Scientist: The target is the PfpI endopeptidase domain of Arabidopsis thaliana protein DJ-1 homolog A.

Target sequence: KTVLIPIAHGTEPLEAVAMITVLRRGGADVTVASVETQVGVDACHGIKMVADTLLSDITDSVFDLIVLPGGLPGGETLKNCKSLENMVKKQDSDGRLNAAICCAPALALGTWGLLEGKKATGYPVFMEKLAATCATAVESRVQIDGRIVTSRGPGTTIEFSITLIEQLF

Starting minibinder: GTITLRLEVDSEEAAYNFSREFAELTYDQFGDDPNVTLTVSLEQDENGNYRLTITDDYADGDYDTIIIDLVR

Predicted starting complex, target first:
């Protein structure tokens, strides 16, 4: 089972590292892709990450799951990345799994119109924005609705990742 | 099995803070689970780099380990 985790400058490293390590331990083939022009990414809090590849090099690749970490400005950069938006919209139209945590449910999935008719959750500060884009914004730690999985933030990231393993396998 | 990830850090403080927060997250998830024995260690080498090791030991004798190296 293959997973894409896009990262950007200002990605929340706690969320990204937890997702990467838990999913890989669960047997997923995880590709970490930078949406920047280089694989080196300045995540939050003085942590630097090195992606496996550039997103621009794999825009034609197909994954069983695409999962979006949060962070600011990382979440805004993911939202504004047109190639990522196109990949996630194709993922949705093909009935494959999309997931997002923290600010990314509201900023990315919601903005892209992928939460219409869905229950979703996200980071508390973004709940009003999320509610404007989905059928029901809920305060679940992890929310599954069809092929969409959302979660709240750093404090729920390990539970979120375990849930993604269960959905993949 | 064992998963290893290497992160570059700006400072010893960044390495320590990340390691503590990740460990706390892990304890919050598994610390009360009677079917899992969680072992967490944080070791610093002679160069000021940190290694965070998290091992989940399951009742059936299986185990999983995550190693995060935080290097300057």
């Amino acid at each position: 089972k293959t997973v894409l985790i896009p990262i950007a400058h200002g990605t929340e490293p706690l969320e990204a590292v937890a997702m990467i390590t838990v999913l890989r331990r669960g047997g997923a083939d995880v590709t970490v892709a930078s949406v920047e022009t280089q694989v080196g990414v300045d995540a939050c809090h003085g942590i630097k990450m090195v992606a496996d590849t550039l997103l621009s090099d794999i825009t034609d690749s197909v994954f069983d799951l695409i999962v979006l970490p949060g962070g600011l400005p990382g979440g805004e950069t993911l939202k504004n990345c047109k190639s990522l938006e196109n990949m996630v919209k194709k993922q949705d139209s093909d009935g494959r799994l999309n997931a997002a945590i923290c600010c990314a449910p509201a900023l990315a999935l919601g903005t892209w119109g992928l939460l219409e008719g869905k229950k979703a959750t996200g980071y508390p500060v973004f709940m009003e924005k999320l509610a404007a884009t989905c059928a029901t914004a809920v305060e679940s730690r992890v929310q599954i609705d069809g092929r969409i999985v959302t979660s709240r933030g750093p404090g729920t990231t390990i539970e979120f990742s375990i849930t993604l393993i269960e959905q993949l396998f | 099995g064992t998963i290893t990830l290497r992160l570059e850090v700006d400072s010893e403080e960044a390495a320590y803070n990340f390691s503590r927060e990740f460990a706390e997250l892990t304890y919050d998830q598994f610390g009360d689970d009677p079917n899992v024995t969680l072992t967490v260690s944080l070791e610093q080498d002679e160069n000021g780099n940190y290694r965070l090791t998290i091992t989940d030991d399951y009742a059936d004798g299986d185990y999983d380990t995550i190693i995060i190296d935080l290097v300057r």

Colleague: All structures and binding outcomes here are computed, not measured.

Scientist: Give me a call on the binder replacement D10Y: keep, cut, or indifferent?

Colleague: Indifferent; predicted binding is flat, so the parent stays. This loop residue trades its salt bridge to target Lys48 for a hydrogen bond to target Asp42. Binder Glu8 takes over the bridge, which may compensate.

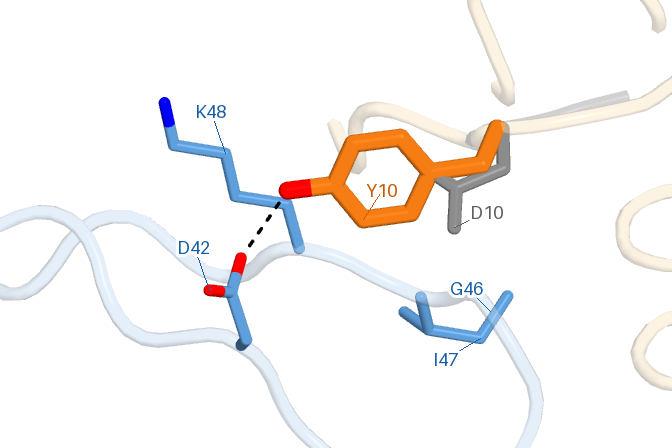
D10Y near target Asp42, Gly46, Ile47 and Lys48, with the old side chain gray, the new one orange and target residues blue. These views use one predicted model apiece and draw its polar contacts as dashes; the discussion ignores those that don't recur across predictions.

Scientist: Does E8S with E21L impair binding?

Colleague: Yes, predicted binding is impaired, so both are dropped. Ser8 keeps the backbone hydrogen bond to target Lys48, and Leu21 still meets target Leu14. The contacts don't explain the loss.

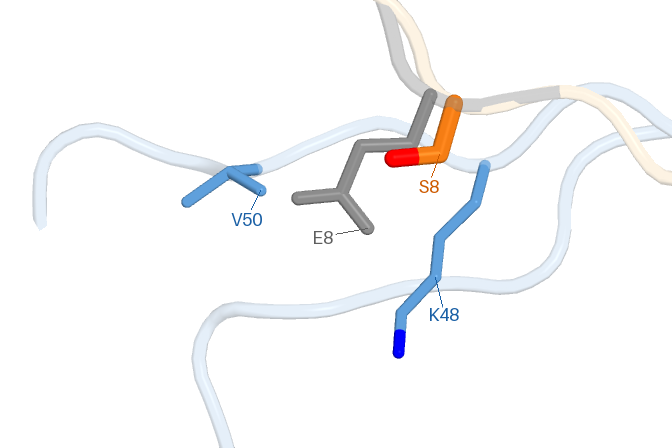
E8S beside target Lys48 and Val50.

Scientist: Does I3E reduce the binder's hold?

Colleague: No, the modelled hold is about the same, and the parent stays. On the first strand, Ile3 touches target Thr21, Arg24 and Arg25, while glutamate keeps only Arg24. A negative charge near arginines may offset the lost packing.

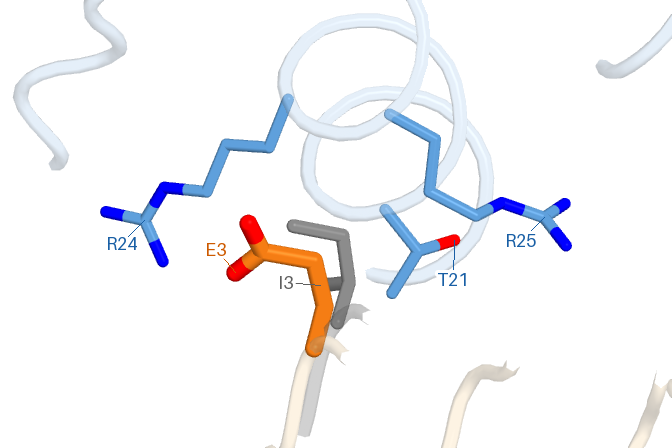
I3E with target Thr21, Arg24 and Arg25.

Scientist: What's the binding verdict on L25W?

Colleague: Unfavorable: far weaker predicted binding. Leu25, on the binder's helix, rests against target Leu14, Pro154, Gly155 and Ile158. With tryptophan the candidate cannot be placed reliably, perhaps because the double ring is too large.

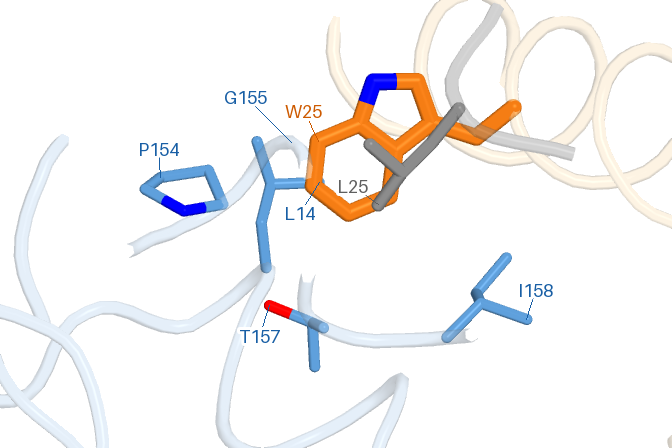
L25W amid target Leu14, Pro154, Gly155 and Ile158.

Scientist: What consequence does T26I have?

Colleague: Predicted binding becomes stronger, making this the new parent. Thr26 on the helix only grazes target Ile158, whereas isoleucine packs against it. A nonpolar side chain probably suits that hydrophobic neighbor better than a hydroxyl does.

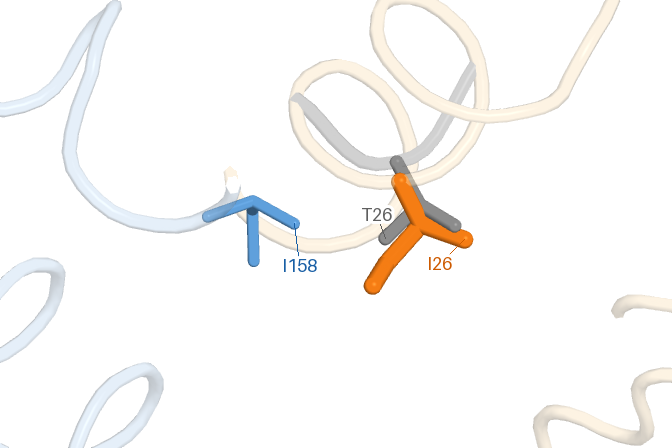
T26I next to target Ile158.

Scientist: Keep, cut, or indifferent on L25I?

Colleague: Indifferent; computed binding is flat, and Leu25 stays. Contact shifts from target Leu14, Pro154 and Gly155 to Ile158, apparently an even trade.

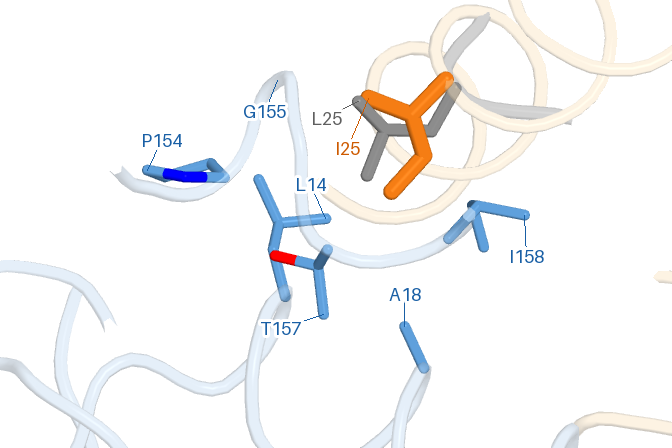
L25I with target Leu14, Ala18, Pro154, Gly155 and Ile158.

Scientist: Does A14L impair binding?

Colleague: Yes, predicted binding is severely impaired. Either residue at this helix position touches target Gly46, but with leucine, binder Asp10 loses its packing and backbone hydrogen bond to that glycine, though it gains a salt bridge to target Lys48. Leucine may wedge the two loops apart.

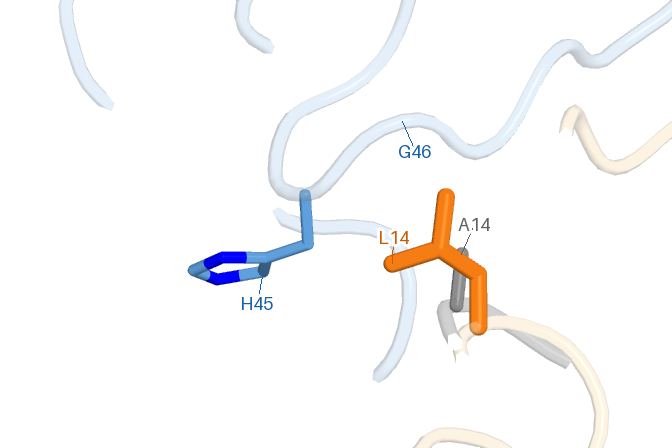
A14L beside target His45 and Gly46.

Scientist: Do L7W and D10Y together loosen the hold?

Colleague: Yes, the expected hold is greatly reduced, and no dependable binding arrangement emerges. In the parent, Leu7 on the first strand lies against target Val17 and Ile47, and Asp10 bonds to target Gly46. Since D10Y alone is neutral in an earlier parent, I suspect crowding by tryptophan, but that replacement isn't isolated.

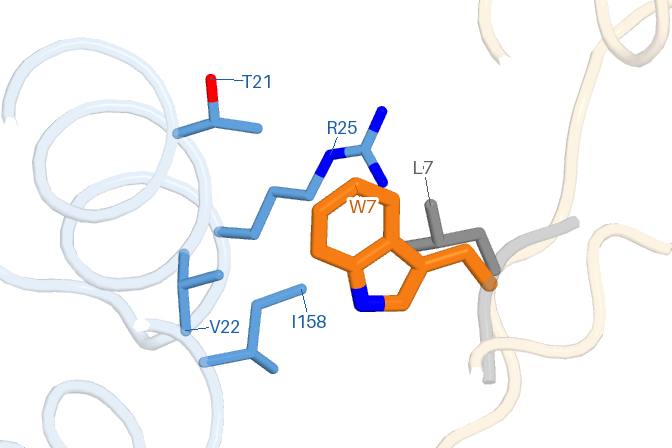
L7W, with the old binder laid onto the new pose, near target Thr21, Val22, Arg25 and Ile158.

Scientist: What's the verdict on Y50F with D56L?

Colleague: Favorable: stronger predicted binding, and both carry forward. Both lie on the third strand. Position 50 has no stable target contact either way. Leu56 gives up aspartate's salt bridge to target Arg25, and binder Asp64 forms one instead, while binder Gln29 and Phe30 lose some packing. That doesn't explain the gain, and neither replacement can take sole credit.

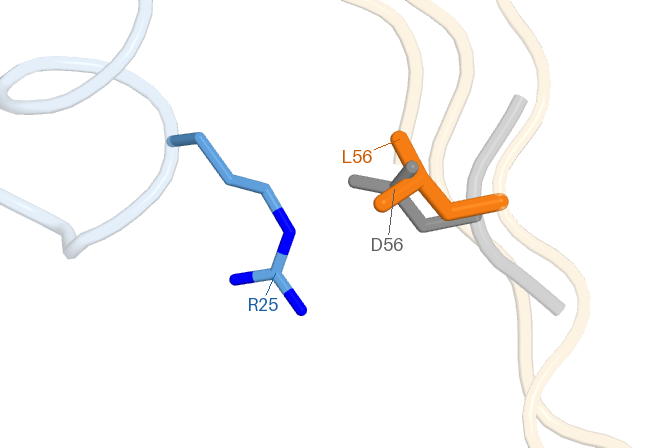
D56L and target Arg25.

Scientist: What does V9A do to binding?

Colleague: Predicted binding becomes slightly stronger, so Ala9 joins the parent. Both side chains on this strand only brush target Gly46 and Ile47. Binder Phe30 regains contact with target Ile162, so the benefit may be indirect.

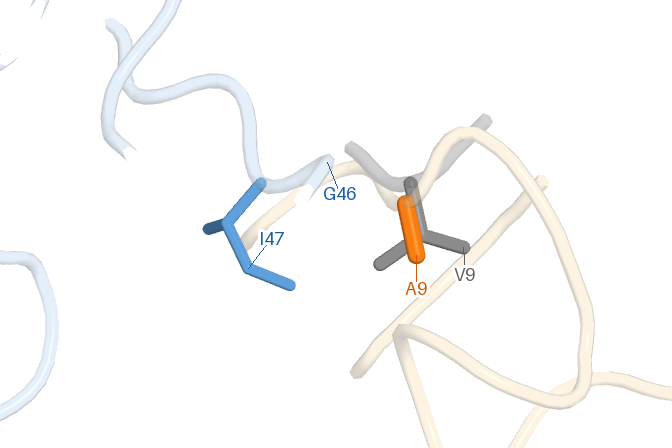
V9A near target Gly46 and Ile47.

Scientist: Give me a call on A9V with Y58F.

Colleague: Cut; computed binding worsens slightly. Position 9 still skims target Gly46 and Ile47, position 58 on the third strand still skims target Arg25, and binder Phe30 loses target Ile162 again. This fits undoing the previous step, though Y58F could contribute.

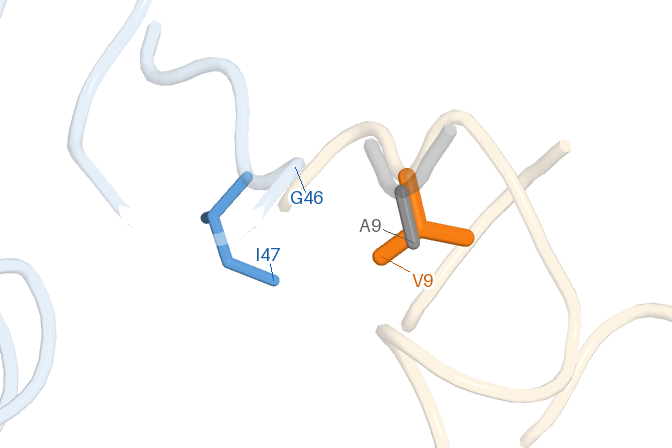
A9V near target Gly46 and Ile47.

Scientist: Does L25Q impair binding?

Colleague: No; predicted binding is left intact, and the parent stays. Glutamine meets target Gly155 and Ile158 instead of Leu14 and Pro154, while binder Glu21 and Phe22 lose some packing. Position 25 apparently needn't be hydrophobic.

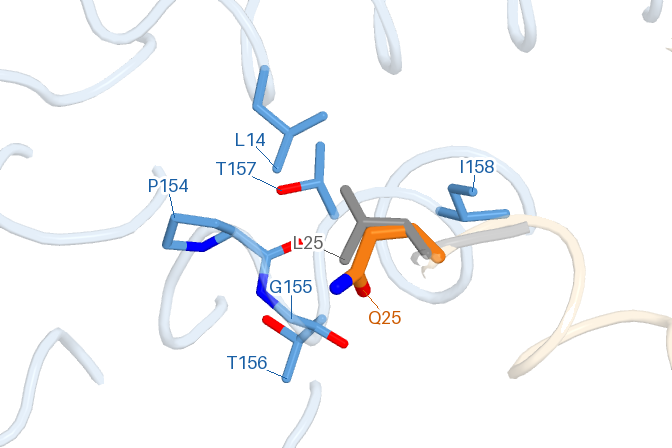
L25Q among target Leu14, Pro154, Gly155 and Ile158.

Scientist: Does A14N reduce the hold on the target?

Colleague: No, the modelled hold is essentially unaffected, and Ala14 stays. Alanine sits against target Gly46, while asparagine lightly touches His45, Gly46 and Ile47. Asparagine is not much smaller than leucine, so shape or polarity probably matters here as well as size.

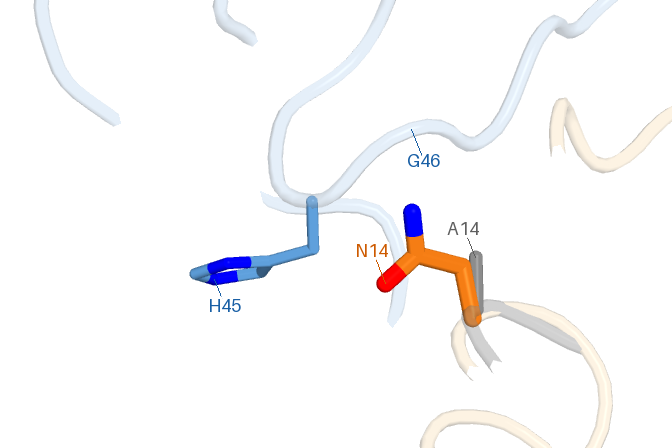
A14N beside target His45 and Gly46.

Scientist: What's the binding verdict on F18V with F22V?

Colleague: Unfavorable: much weaker predicted binding, with no trustworthy placement of the candidate. From the helix, Phe18 covers target Pro13, Leu14, Val17 and Ile47, and Phe22 covers target Leu14, Val17 and Ala18. Valines are probably too short to fill this hydrophobic patch, though each ring's share is unknown.

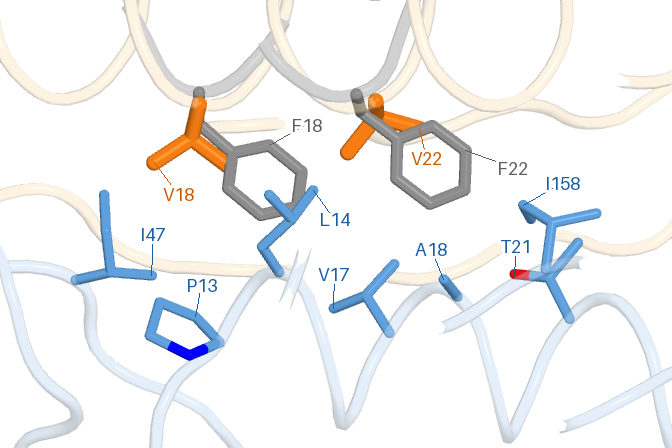
F18V and F22V with target Pro13, Leu14, Val17, Ala18 and Ile47.

Scientist: What consequence does L25F have?

Colleague: Practically none; predicted binding is unchanged, and Leu25 stays. Phenylalanine keeps target Leu14 and Pro154 and adds Gly155 and Ile158, so extra contact need not bring a gain. A single ring seems to fit, although the tryptophan comparison comes from an earlier parent.

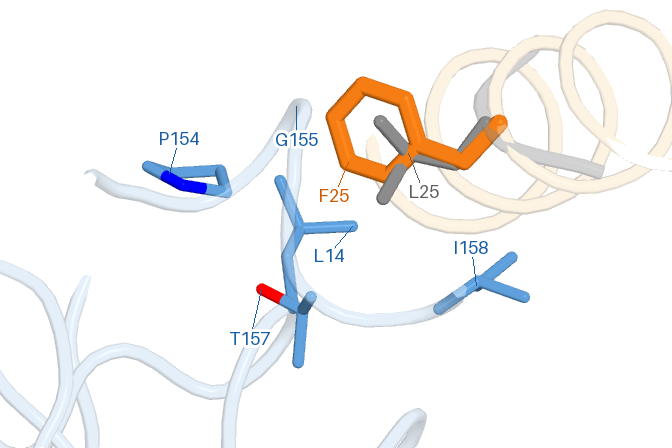
L25F amid target Leu14, Pro154, Gly155 and Ile158.

Scientist: Keep, cut, or indifferent on Q29Y with F30W?

Colleague: Keep; predicted binding improves, and this becomes the parent. On the helix, Tyr29 retains glutamine's contacts with target Ile158, Glu159 and Ile162. Trp30 spans target Ile158 and Ile162, where phenylalanine reaches only Ile162. The larger side chains may cover this nonpolar surface more fully.

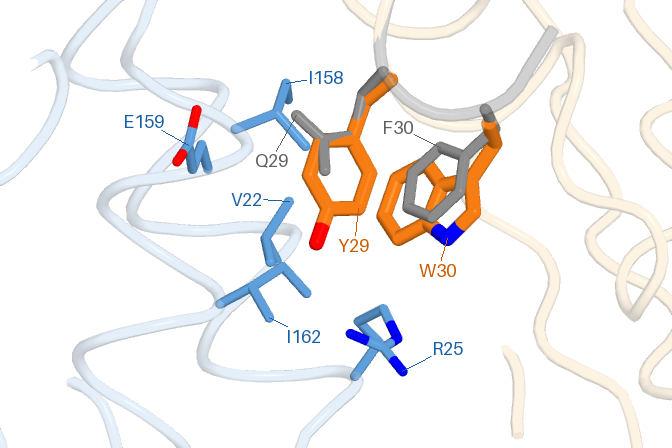
Q29Y and F30W with target Val22, Arg25, Ile158, Glu159 and Ile162.

Scientist: Does the reversal Y29Q impair binding?

Colleague: No; computed binding is left intact, and the parent keeps Tyr29. Glutamine holds onto target Ile158 and Ile162 but loses Glu159. Meanwhile, binder Leu25 and Ile26 pick up target Ile158, and binder Trp30 reaches target Arg25. This suggests F30W supplies most of the previous gain.

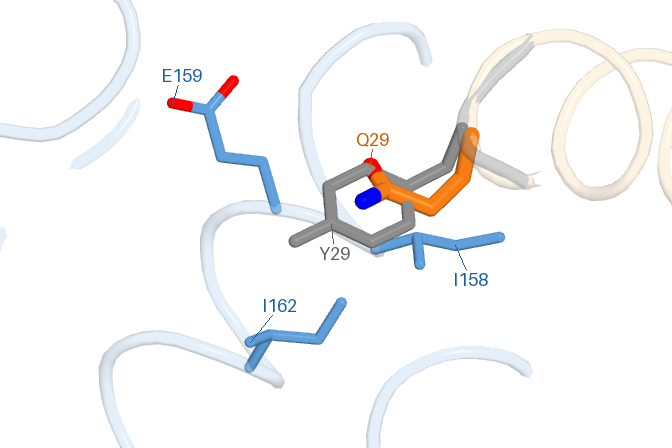
Y29Q beside target Ile158, Glu159 and Ile162.

Scientist: Which candidate is best overall?

Colleague: The one carrying V9A, T26I, Q29Y, F30W, Y50F and D56L. It is predicted to bind far better than the start, with a confidently modelled interface.

Final sequence: GTITLRLEADSEEAAYNFSREFAELIYDYWGDDPNVTLTVSLEQDENGNFRLTITLDYADGDYDTIIIDLVR

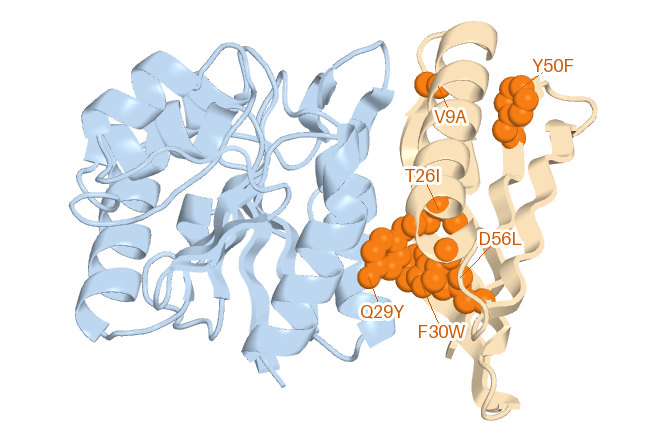
The final complex, with the target pale blue, the binder pale orange and side chains that differ from the start as orange spheres.

Scientist: What does this target want from a binder?

Colleague: The predictions favor a hydrophobic center, with binder Phe18 and Phe22 over target Leu14 and Val17, and Leu5 and Leu7 alongside. At one edge, binder Glu8 and Asp10 make backbone hydrogen bonds to target Lys48 and Gly46, and alanine is slightly preferred to valine at binder position 9. Toward target Ile158 and Ile162, they favor isoleucine at binder position 26 and tryptophan at 30, with either tyrosine or glutamine at 29. Target Arg25 keeps an acidic partner in binder Asp64, along with a hydrogen bond from Tyr58.

Binder position 3 tolerates glutamate, and 25 accepts leucine, isoleucine, glutamine or phenylalanine. The predictions argue against tryptophan at 25, leucine at 14 where alanine or asparagine serves, E8S combined with E21L, shrinking both central phenylalanines to valine, and probably tryptophan at 7.